# Shaping a minibinder against an Arm DNA-binding domain

An arginine on a loop of the target marked one end of the binding site, where aspartates and a tyrosine of the starting binder gathered around it. From there the site ran across a set of strands bearing both basic and hydrophobic side chains. The target was an Arm DNA-binding domain-containing protein from Sphingomonadaceae, and the binder was a helical protein of 90 residues. All structures and binding outcomes here were computed, and none was measured.

Target sequence: MVLTDTAIRNAKPADKPYKVTDSQGLYLLVNPRGSKLWRIKYRIDGVERKLSLGAYPEITLAEARAARDVKRRSKGTPDRRRRGTPFSDNMMLVC

Starting binder: SKEYEEISQLMMDVLDERRADPKKYLKSDSMYDAVDKAQVILARYGMDLDALMKDKKFLRDFKNLVKLISKGDYTKKEKKLLKMLDEVLQ

The two are predicted to dock like this:
Amino acid sequence: MVLTDTAIRNAKPADKPYKVTDSQGLYLLVNPRGSKLWRIKYRIDGVERKLSLGAYPEITLAEARAARDVKRRSKGTPDRRRRGTPFSDNMMLVC
Amino acid sequence: SKEYEEISQLMMDVLDERRADPKKYLKSDSMYDAVDKAQVILARYGMDLDALMKDKKFLRDFKNLVKLISKGDYTKKEKKLLKMLDEVLQ
């Protein structure tokens, strides 16, 4: 039911993306190339939506849970607690 | 803003949908890599939608990625996203 740090570390990439669920809408998206992305699934007026919280391990399980709890009390607030690594401009689009 | 939230939602949705059926949509390693990098960059902005919308290079690259992976056969969400991105980039 709930995630552990061990389960996250041991989550291996598969041929398709898959989700590892914590609780209260928090899940980790595990992509085939190995990225692990925190998201919240929630509903507004019956419509399911999702919100990105950051990437593991830059955002820890505890930080993801804290961000989920903040979102549940209010609308999404920009995350300013970890302003270390700048967003990469290395996205290379090749075909 | 509601517009920024809609754009962010569509950006996540279009990549999620293309990645969910790679045999149909993502047929090369370079397209897989580009989609993965785009998802990582989008995730790192997190809830900072103002910063995301200021990153005009990323928004343009994202638009080009959608065009490449769709090969001109856009889904409804992709059409809406491209229109909204054009407005932000203009």
């Amino acid at each position: 039911m709930v995630l552990t740090d061990t389960a996250i570390r041991n989550a291996k990439p598969a041929d398709k993306p898959y989700k590892v669920t914590d609780s209260q809408g928090l899940y980790l998206l595990v992509n085939p190339r190995g990225s692990k992305l925190w998201r919240i699934k929630y509903r507004i007026d019956g419509v399911e939506r999702k919100l990105s919280l950051g990437a593991y391990p830059e955002i820890t399980l505890a930080e993801a849970r804290a961000a989920r709890d903040v979102k549940r009390r209010s609308k999404g607030t920009p995350d300013r607690r970890r302003r270390g690594t700048p967003f990469s401009d290395n996205m290379m689009l090749v075909c | 803003s509601k517009e920024y939230e809609e754009i962010s939602q569509l950006m996540m949705d279009v990549l999620d949908e293309r990645r969910a059926d790679p045999k149909k949509y993502l047929k090369s390693d370079s397209m897989y890599d580009a989609v993965d990098k785009a998802q990582v960059i989008l995730a790192r902005y997190g809830m900072d939608l103002d910063a995301l919308m200021k990153d005009k290079k990323f928004l343009r690259d994202f638009k080009n990625l959608v065009k490449l992976i769709s090969k001109g056969d856009y889904t409804k969400k992709e059409k809406k996203l491209l229109k909204m991105l054009d407005e932000v980039l203009q």

Each mutant was made from the best design so far, called the reference, and compared with it.

## D to E at position 13

Binder D13, in helix 1, formed a salt bridge with target K50. Changing it to E was predicted to make no real difference to binding. The longer side chain only grazed K50, suggesting that this bridge was dispensable, perhaps because binder D16 also paired with that lysine. The starting design remained the reference.

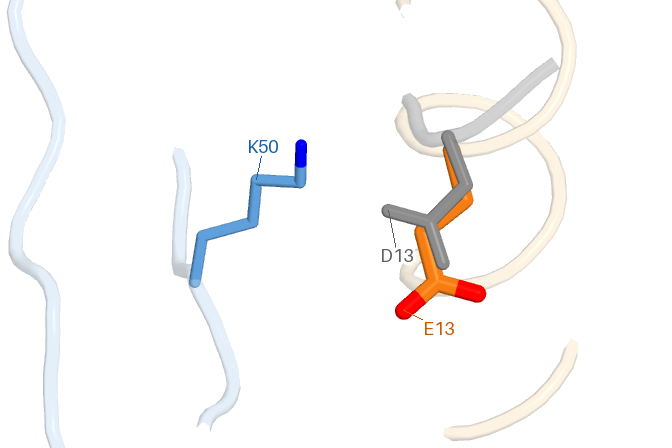
D to E at position 13 beside target K50, with the old side chain gray, the new one orange and target residues blue. Dashes in these pictures mark polar contacts in a single prediction; a bond that most other predictions lack is treated as absent in the text.

## E to W at position 5 and M to W at position 12

In helix 1, binder E5 had no lasting target contact, while M12 lay against target R39, K50, L51 and S52. With tryptophan at both positions, the modelled interface was far less stable. W5 rested on target R49 and W12 on L37, R39 and S52, but the binder moved and its M47 left target L53. The bulky rings may have disturbed the fit, though neither could be blamed alone.

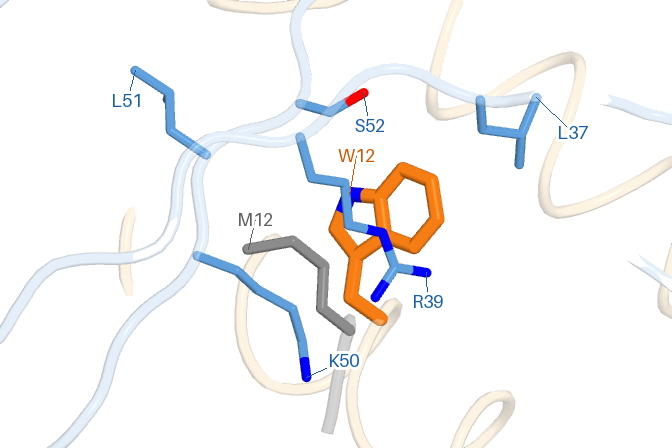
M to W at position 12, with target L37, R39, K50, L51 and S52.

## E to P at position 6

Binder E6, early in helix 1, made a salt bridge with target R49. The proline mutant was predicted to keep about the affinity of the reference. P6 held no regular contact and the pose shifted, so the bridge apparently contributed little. The change was not kept.

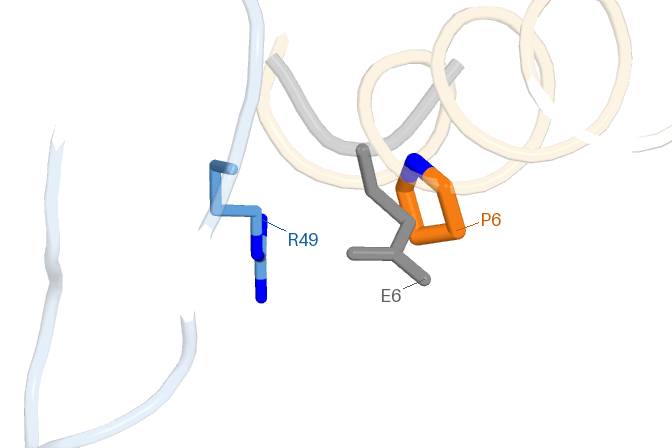
E to P at position 6, with target R49.

## A to R at position 20

Binder A20, late in helix 1, just brushed target K16. With arginine there, the binder was expected to bind much as before. R20 brought a like charge near target K50, and binder M47 lost its contact with target L53. Neither had an evident cost, and the reference stood.

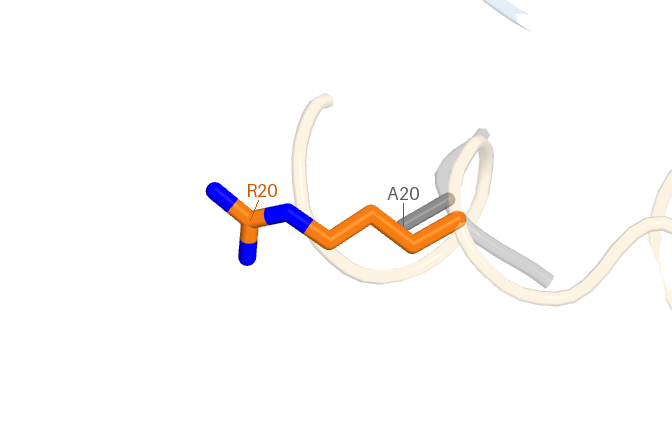
A to R at position 20, with no target residue near enough to be drawn.

## Y to I at position 32

Binder Y32, in helix 3, leaned on R33, the target's loop arginine. Changing it to I was predicted to improve binding. I32 still lay against R33, but the binder settled into a different pose. The smaller side chain may have allowed a better fit, although the contacts did not explain the gain. This mutant became the reference.

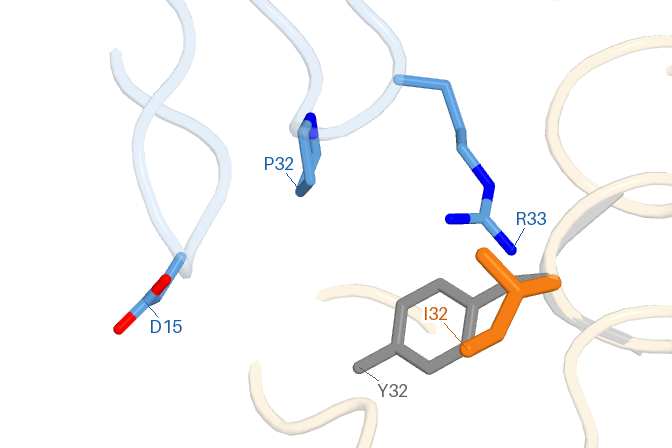
Y to I at position 32, with target D15, P32 and R33.

## D to E at position 16 and R to Q at position 44

Binder D16, in helix 1, formed salt bridges with target R39 and K50, and binder R44, in helix 3, formed one with target E58. The double mutant's computed interface was much less stable. E16 kept its bridges and binder R19 gained contact with target P17, whereas Q44 found no steady partner. Either the longer acid or the missing arginine could have been responsible, and both changes were dropped.

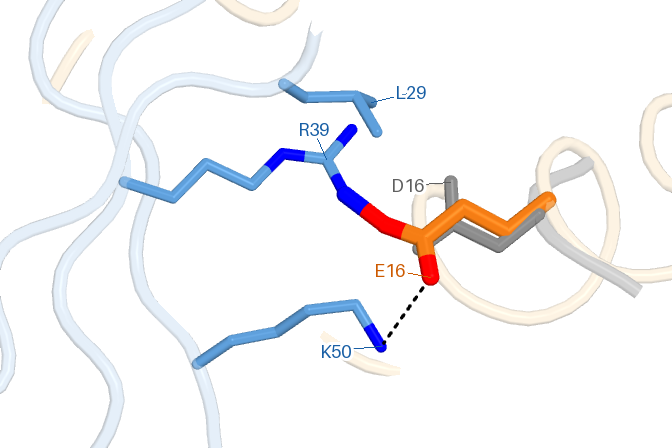
D to E at position 16, with target L29, R39 and K50.

## Q to D at position 9

Binder Q9, in helix 1, lay against target R49 and K50 and hydrogen-bonded to the K50 backbone. The aspartate mutant gained predicted affinity. D9 retained the R49 contact and the hydrogen bond, and added a salt bridge with K50, which binder D16 relinquished. Nearby, binder K2 reached target I44 and D45, and binder E5 hydrogen-bonded to target Y42. A short acid probably suited this basic strand and helped seat the start of the helix. The change was carried forward.

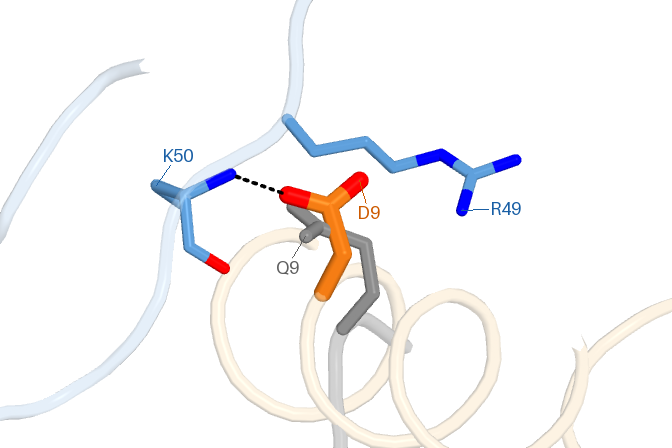
Q to D at position 9, with target R49 and K50.

## Q to Y at position 39

Binder Q39, in helix 3, hydrogen-bonded to target N31. With tyrosine in its place, the binder was predicted to bind far more loosely. Y39 spread over target L29, N31 and L37, but the N31 hydrogen bond disappeared. So did the backbone hydrogen bond from binder A43 to target G54 and the bridge from binder K2 to target D45. The ring may have propped the helix away from the strands.

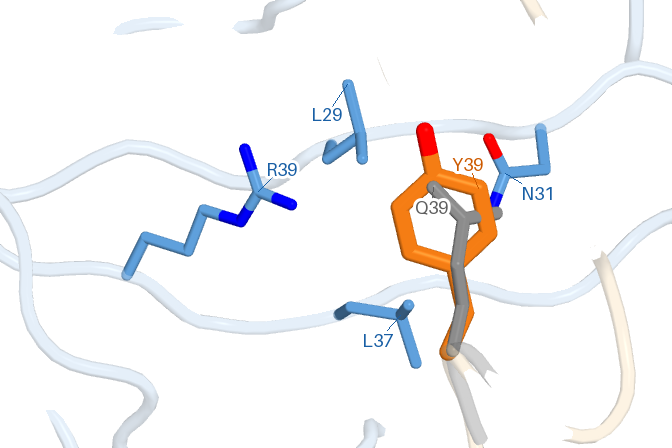
Q to Y at position 39, with target L29, N31, L37 and R39 and the old binder laid onto the new pose.

## G to R at position 46

Binder G46, in the loop after helix 3, lightly touched target S52, L53 and G54. Changing it to R was predicted to make binding much worse. R46 lay against target L53, G54 and I59, and the binder shifted. Binder D9 and D16 gained salt bridges, but K2 and E5 lost their hold on target I44, D45 and Y42. There was probably too little room for so long a side chain.

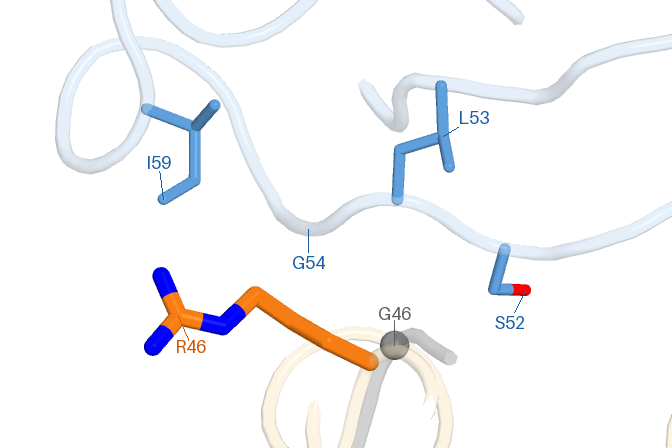
G to R at position 46, with target S52, L53, G54 and I59.

## G to H at position 46

The same binder glycine, skimming target S52 to G54, was next changed to histidine. The modelled interface was far less stable than that of the reference. H46 rested on target L53 and hydrogen-bonded to its backbone, yet the pose moved again. A projecting side chain here seemed to cost more than its contacts repaid.

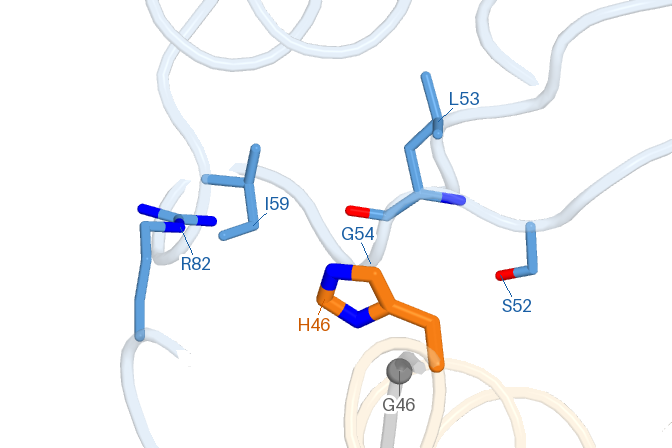
G to H at position 46, with target S52, L53, G54, I59 and R82 and the old binder laid onto the new pose.

## M to E at position 12 and L to S at position 42

Binder M12 covered target R39, K50 and L51, while binder L42, in helix 3, scarcely reached target S52. This mutant was predicted to lose a great deal of affinity. E12 formed a salt bridge with R39 and a hydrogen bond to S52, but both it and binder L49 lost contact with target L51. S42 had no stable partner. Polar contacts may have been a poor exchange for hydrophobic packing, though the serine might also have weakened the binder's own fold.

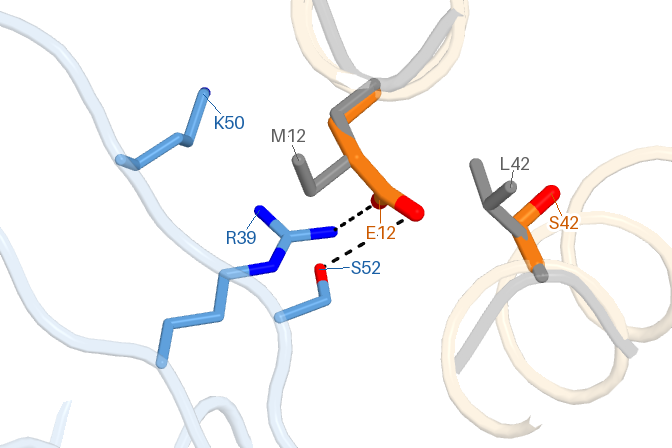
M to E at position 12 and L to S at position 42, with target R39, K50 and S52 and the old binder laid onto the new pose.

## L to K at position 49

Binder L49, in helix 4, sat against target L51. With lysine there, predicted binding was far weaker. The mutant could not be placed reliably on the target, so its contacts were unknown. A charge was plausibly unwelcome where two leucines had met.

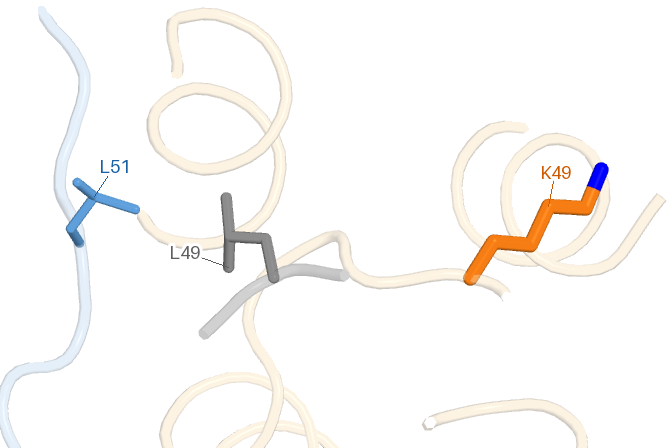
L to K at position 49, with target L51 and the mutant laid onto the earlier design's pose.

## R to Y at position 19 and L to I at position 42

Binder R19, in helix 1, lay against target P17 and N31, and binder L42 grazed target S52. The two changes together were predicted to strengthen binding. Y19 kept the old contacts and added target P32, while I42 remained at the fringe of S52. Aromatic rings pack well against prolines, which offered a likely reason, but neither change was tested alone. The bridge from binder R44 to target E58 vanished, suggesting that it was not essential. This mutant became the reference.

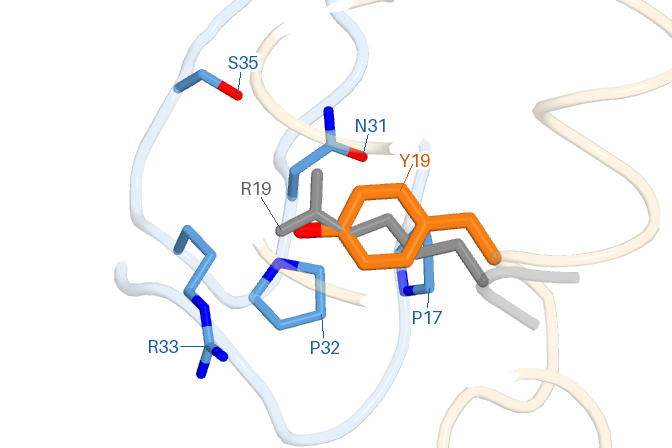
R to Y at position 19, with target P17, N31, P32, R33 and S35.

## G to P at position 46

Binder G46, still in light contact with target S52 to G54, was changed to proline. The computed interface was about as stable as before. P46 rested on target L53, while binder M47 gained a backbone hydrogen bond to target S52 and contact with target A67. The compact ring apparently fitted where arginine and histidine had not, but the reference kept its glycine.

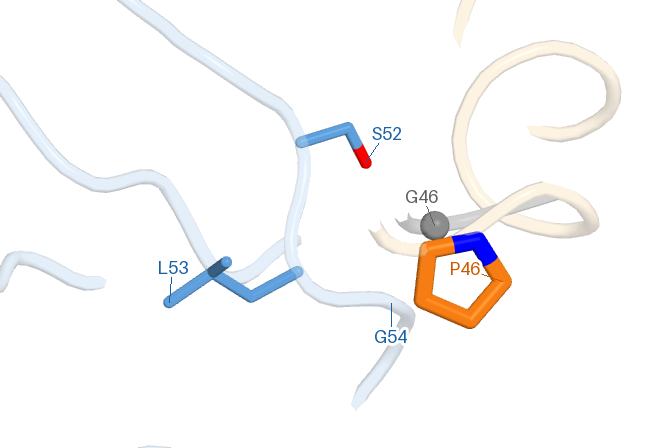
G to P at position 46, with target S52, L53 and G54.

## L to I at position 49

Binder L49, the partner of target L51, was changed to its isomer. The mutant was expected to retain roughly the same affinity. I49 still met L51, and binder M47 reached target A67. Set beside the lysine result, this suggested that hydrophobic character mattered more than exact shape. The reference was unchanged.

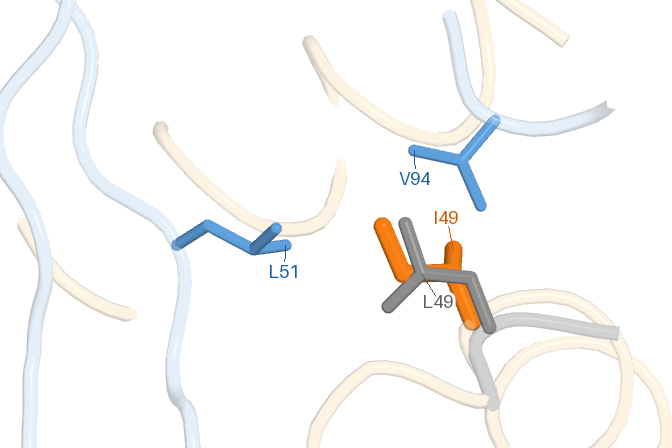
L to I at position 49, with target L51 and V94.

## S to F at position 8

Binder S8, in helix 1, made only glancing contact with target L51. With phenylalanine there, the binder was predicted to bind more loosely. F8 merely brushed target K50, L51 and S52. Binder D9, M12 and D16 gained contacts, but K2 left target I44, and E5 lost both target Y42 and a salt bridge with target K71. The ring may have unseated the start of the helix.

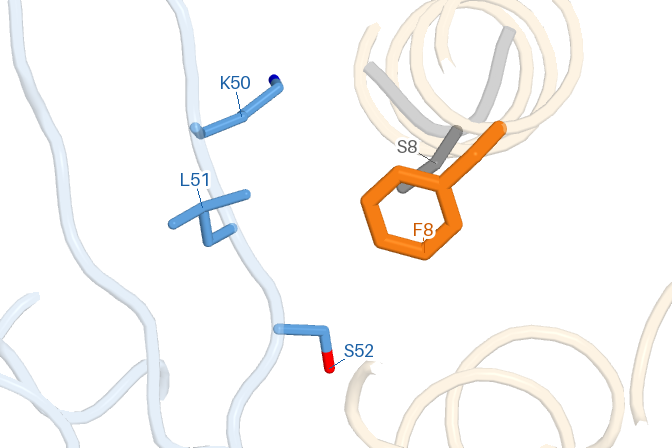
S to F at position 8, with target K50, L51 and S52.

## E to D at positions 5 and 6

Binder E5 engaged target Y42 and K71, and binder E6 lay against target R49. Shortening both acids left predicted binding about the same. D5 paired with target K75 instead, binder D6 and D9 bridged to R49, and binder K2 left target I44. This basic patch seemed to offer interchangeable partners. The changes were not kept.

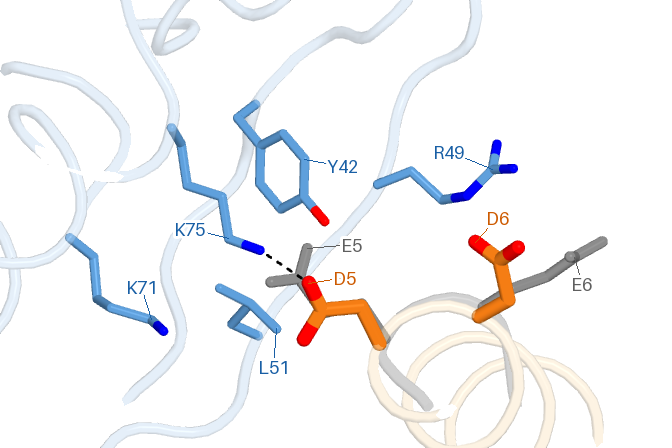
E to D at positions 5 and 6, with target Y42, R49, L51, K71 and K75.

## D to Y at position 33 and D to Q at position 36

In helix 3, binder D33 formed a salt bridge with target R33, while binder D36 touched that arginine and hydrogen-bonded to target S35. With both replaced, the modelled interface was much less stable. Q36 kept the S35 bond, but Y33 found no lasting contact. The pose shifted, binder D29 lost its backbone hydrogen bond to R33, and binder K2 and E6 lost contacts too. Removing negative charge around the arginine was the likely cause, though the two changes could not be separated.

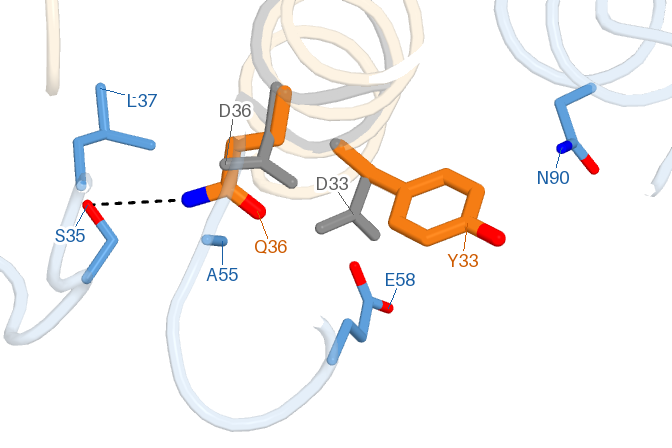
D to Y at position 33 and D to Q at position 36, with target S35, L37, A55, E58 and N90 and the old binder laid onto the new pose.

## The final design and what the target wanted

The best design carried Q to D at position 9, R to Y at position 19, Y to I at position 32 and L to I at position 42. It was predicted to bind far better than the starting design, with a confidently modelled interface.

Final binder: SKEYEEISDLMMDVLDERYADPKKYLKSDSMIDAVDKAQVIIARYGMDLDALMKDKKFLRDFKNLVKLISKGDYTKKEKKLLKMLDEVLQ

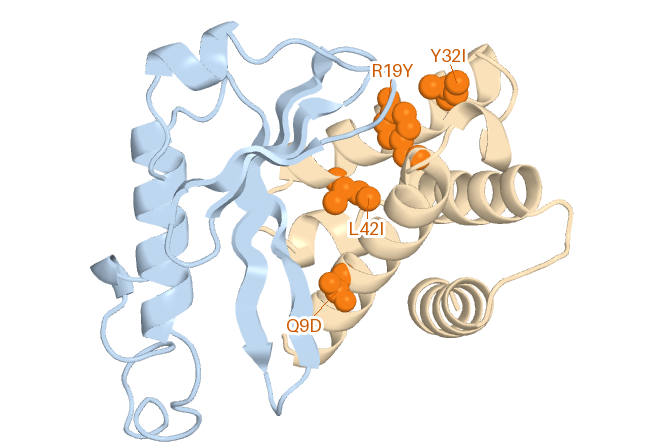
The whole final complex, with the target pale blue, the binder pale orange and the side chains that differ from the start shown as orange spheres.

The predictions favored acids facing the target's basic residues: binder D9 at target K50, D16 at target R39, and D29, D33 and D36 around target R33. The acids at binder positions 5, 6 and 13 were more forgiving. Hydrophobic side chains were favored at binder positions 12, 47 and 49 around target L51, and at position 32, where isoleucine outperformed tyrosine against target R33. Binder Y19 appeared to suit the target prolines P17 and P32, although it arrived together with I42.

Along the strands, the models favored a close approach, with binder Q39 bonded to target N31, binder A43 bonded to the backbone of target G54, and a compact glycine or proline at binder position 46. They argued against the large side chains tried at binder positions 8, 39 and 46 and against lysine at 49. Paired changes that replaced binder M12, D16 with R44, or D33 with D36 also fared badly. New contacts often failed to improve predicted binding when the binder shifted or lost existing ones to make them.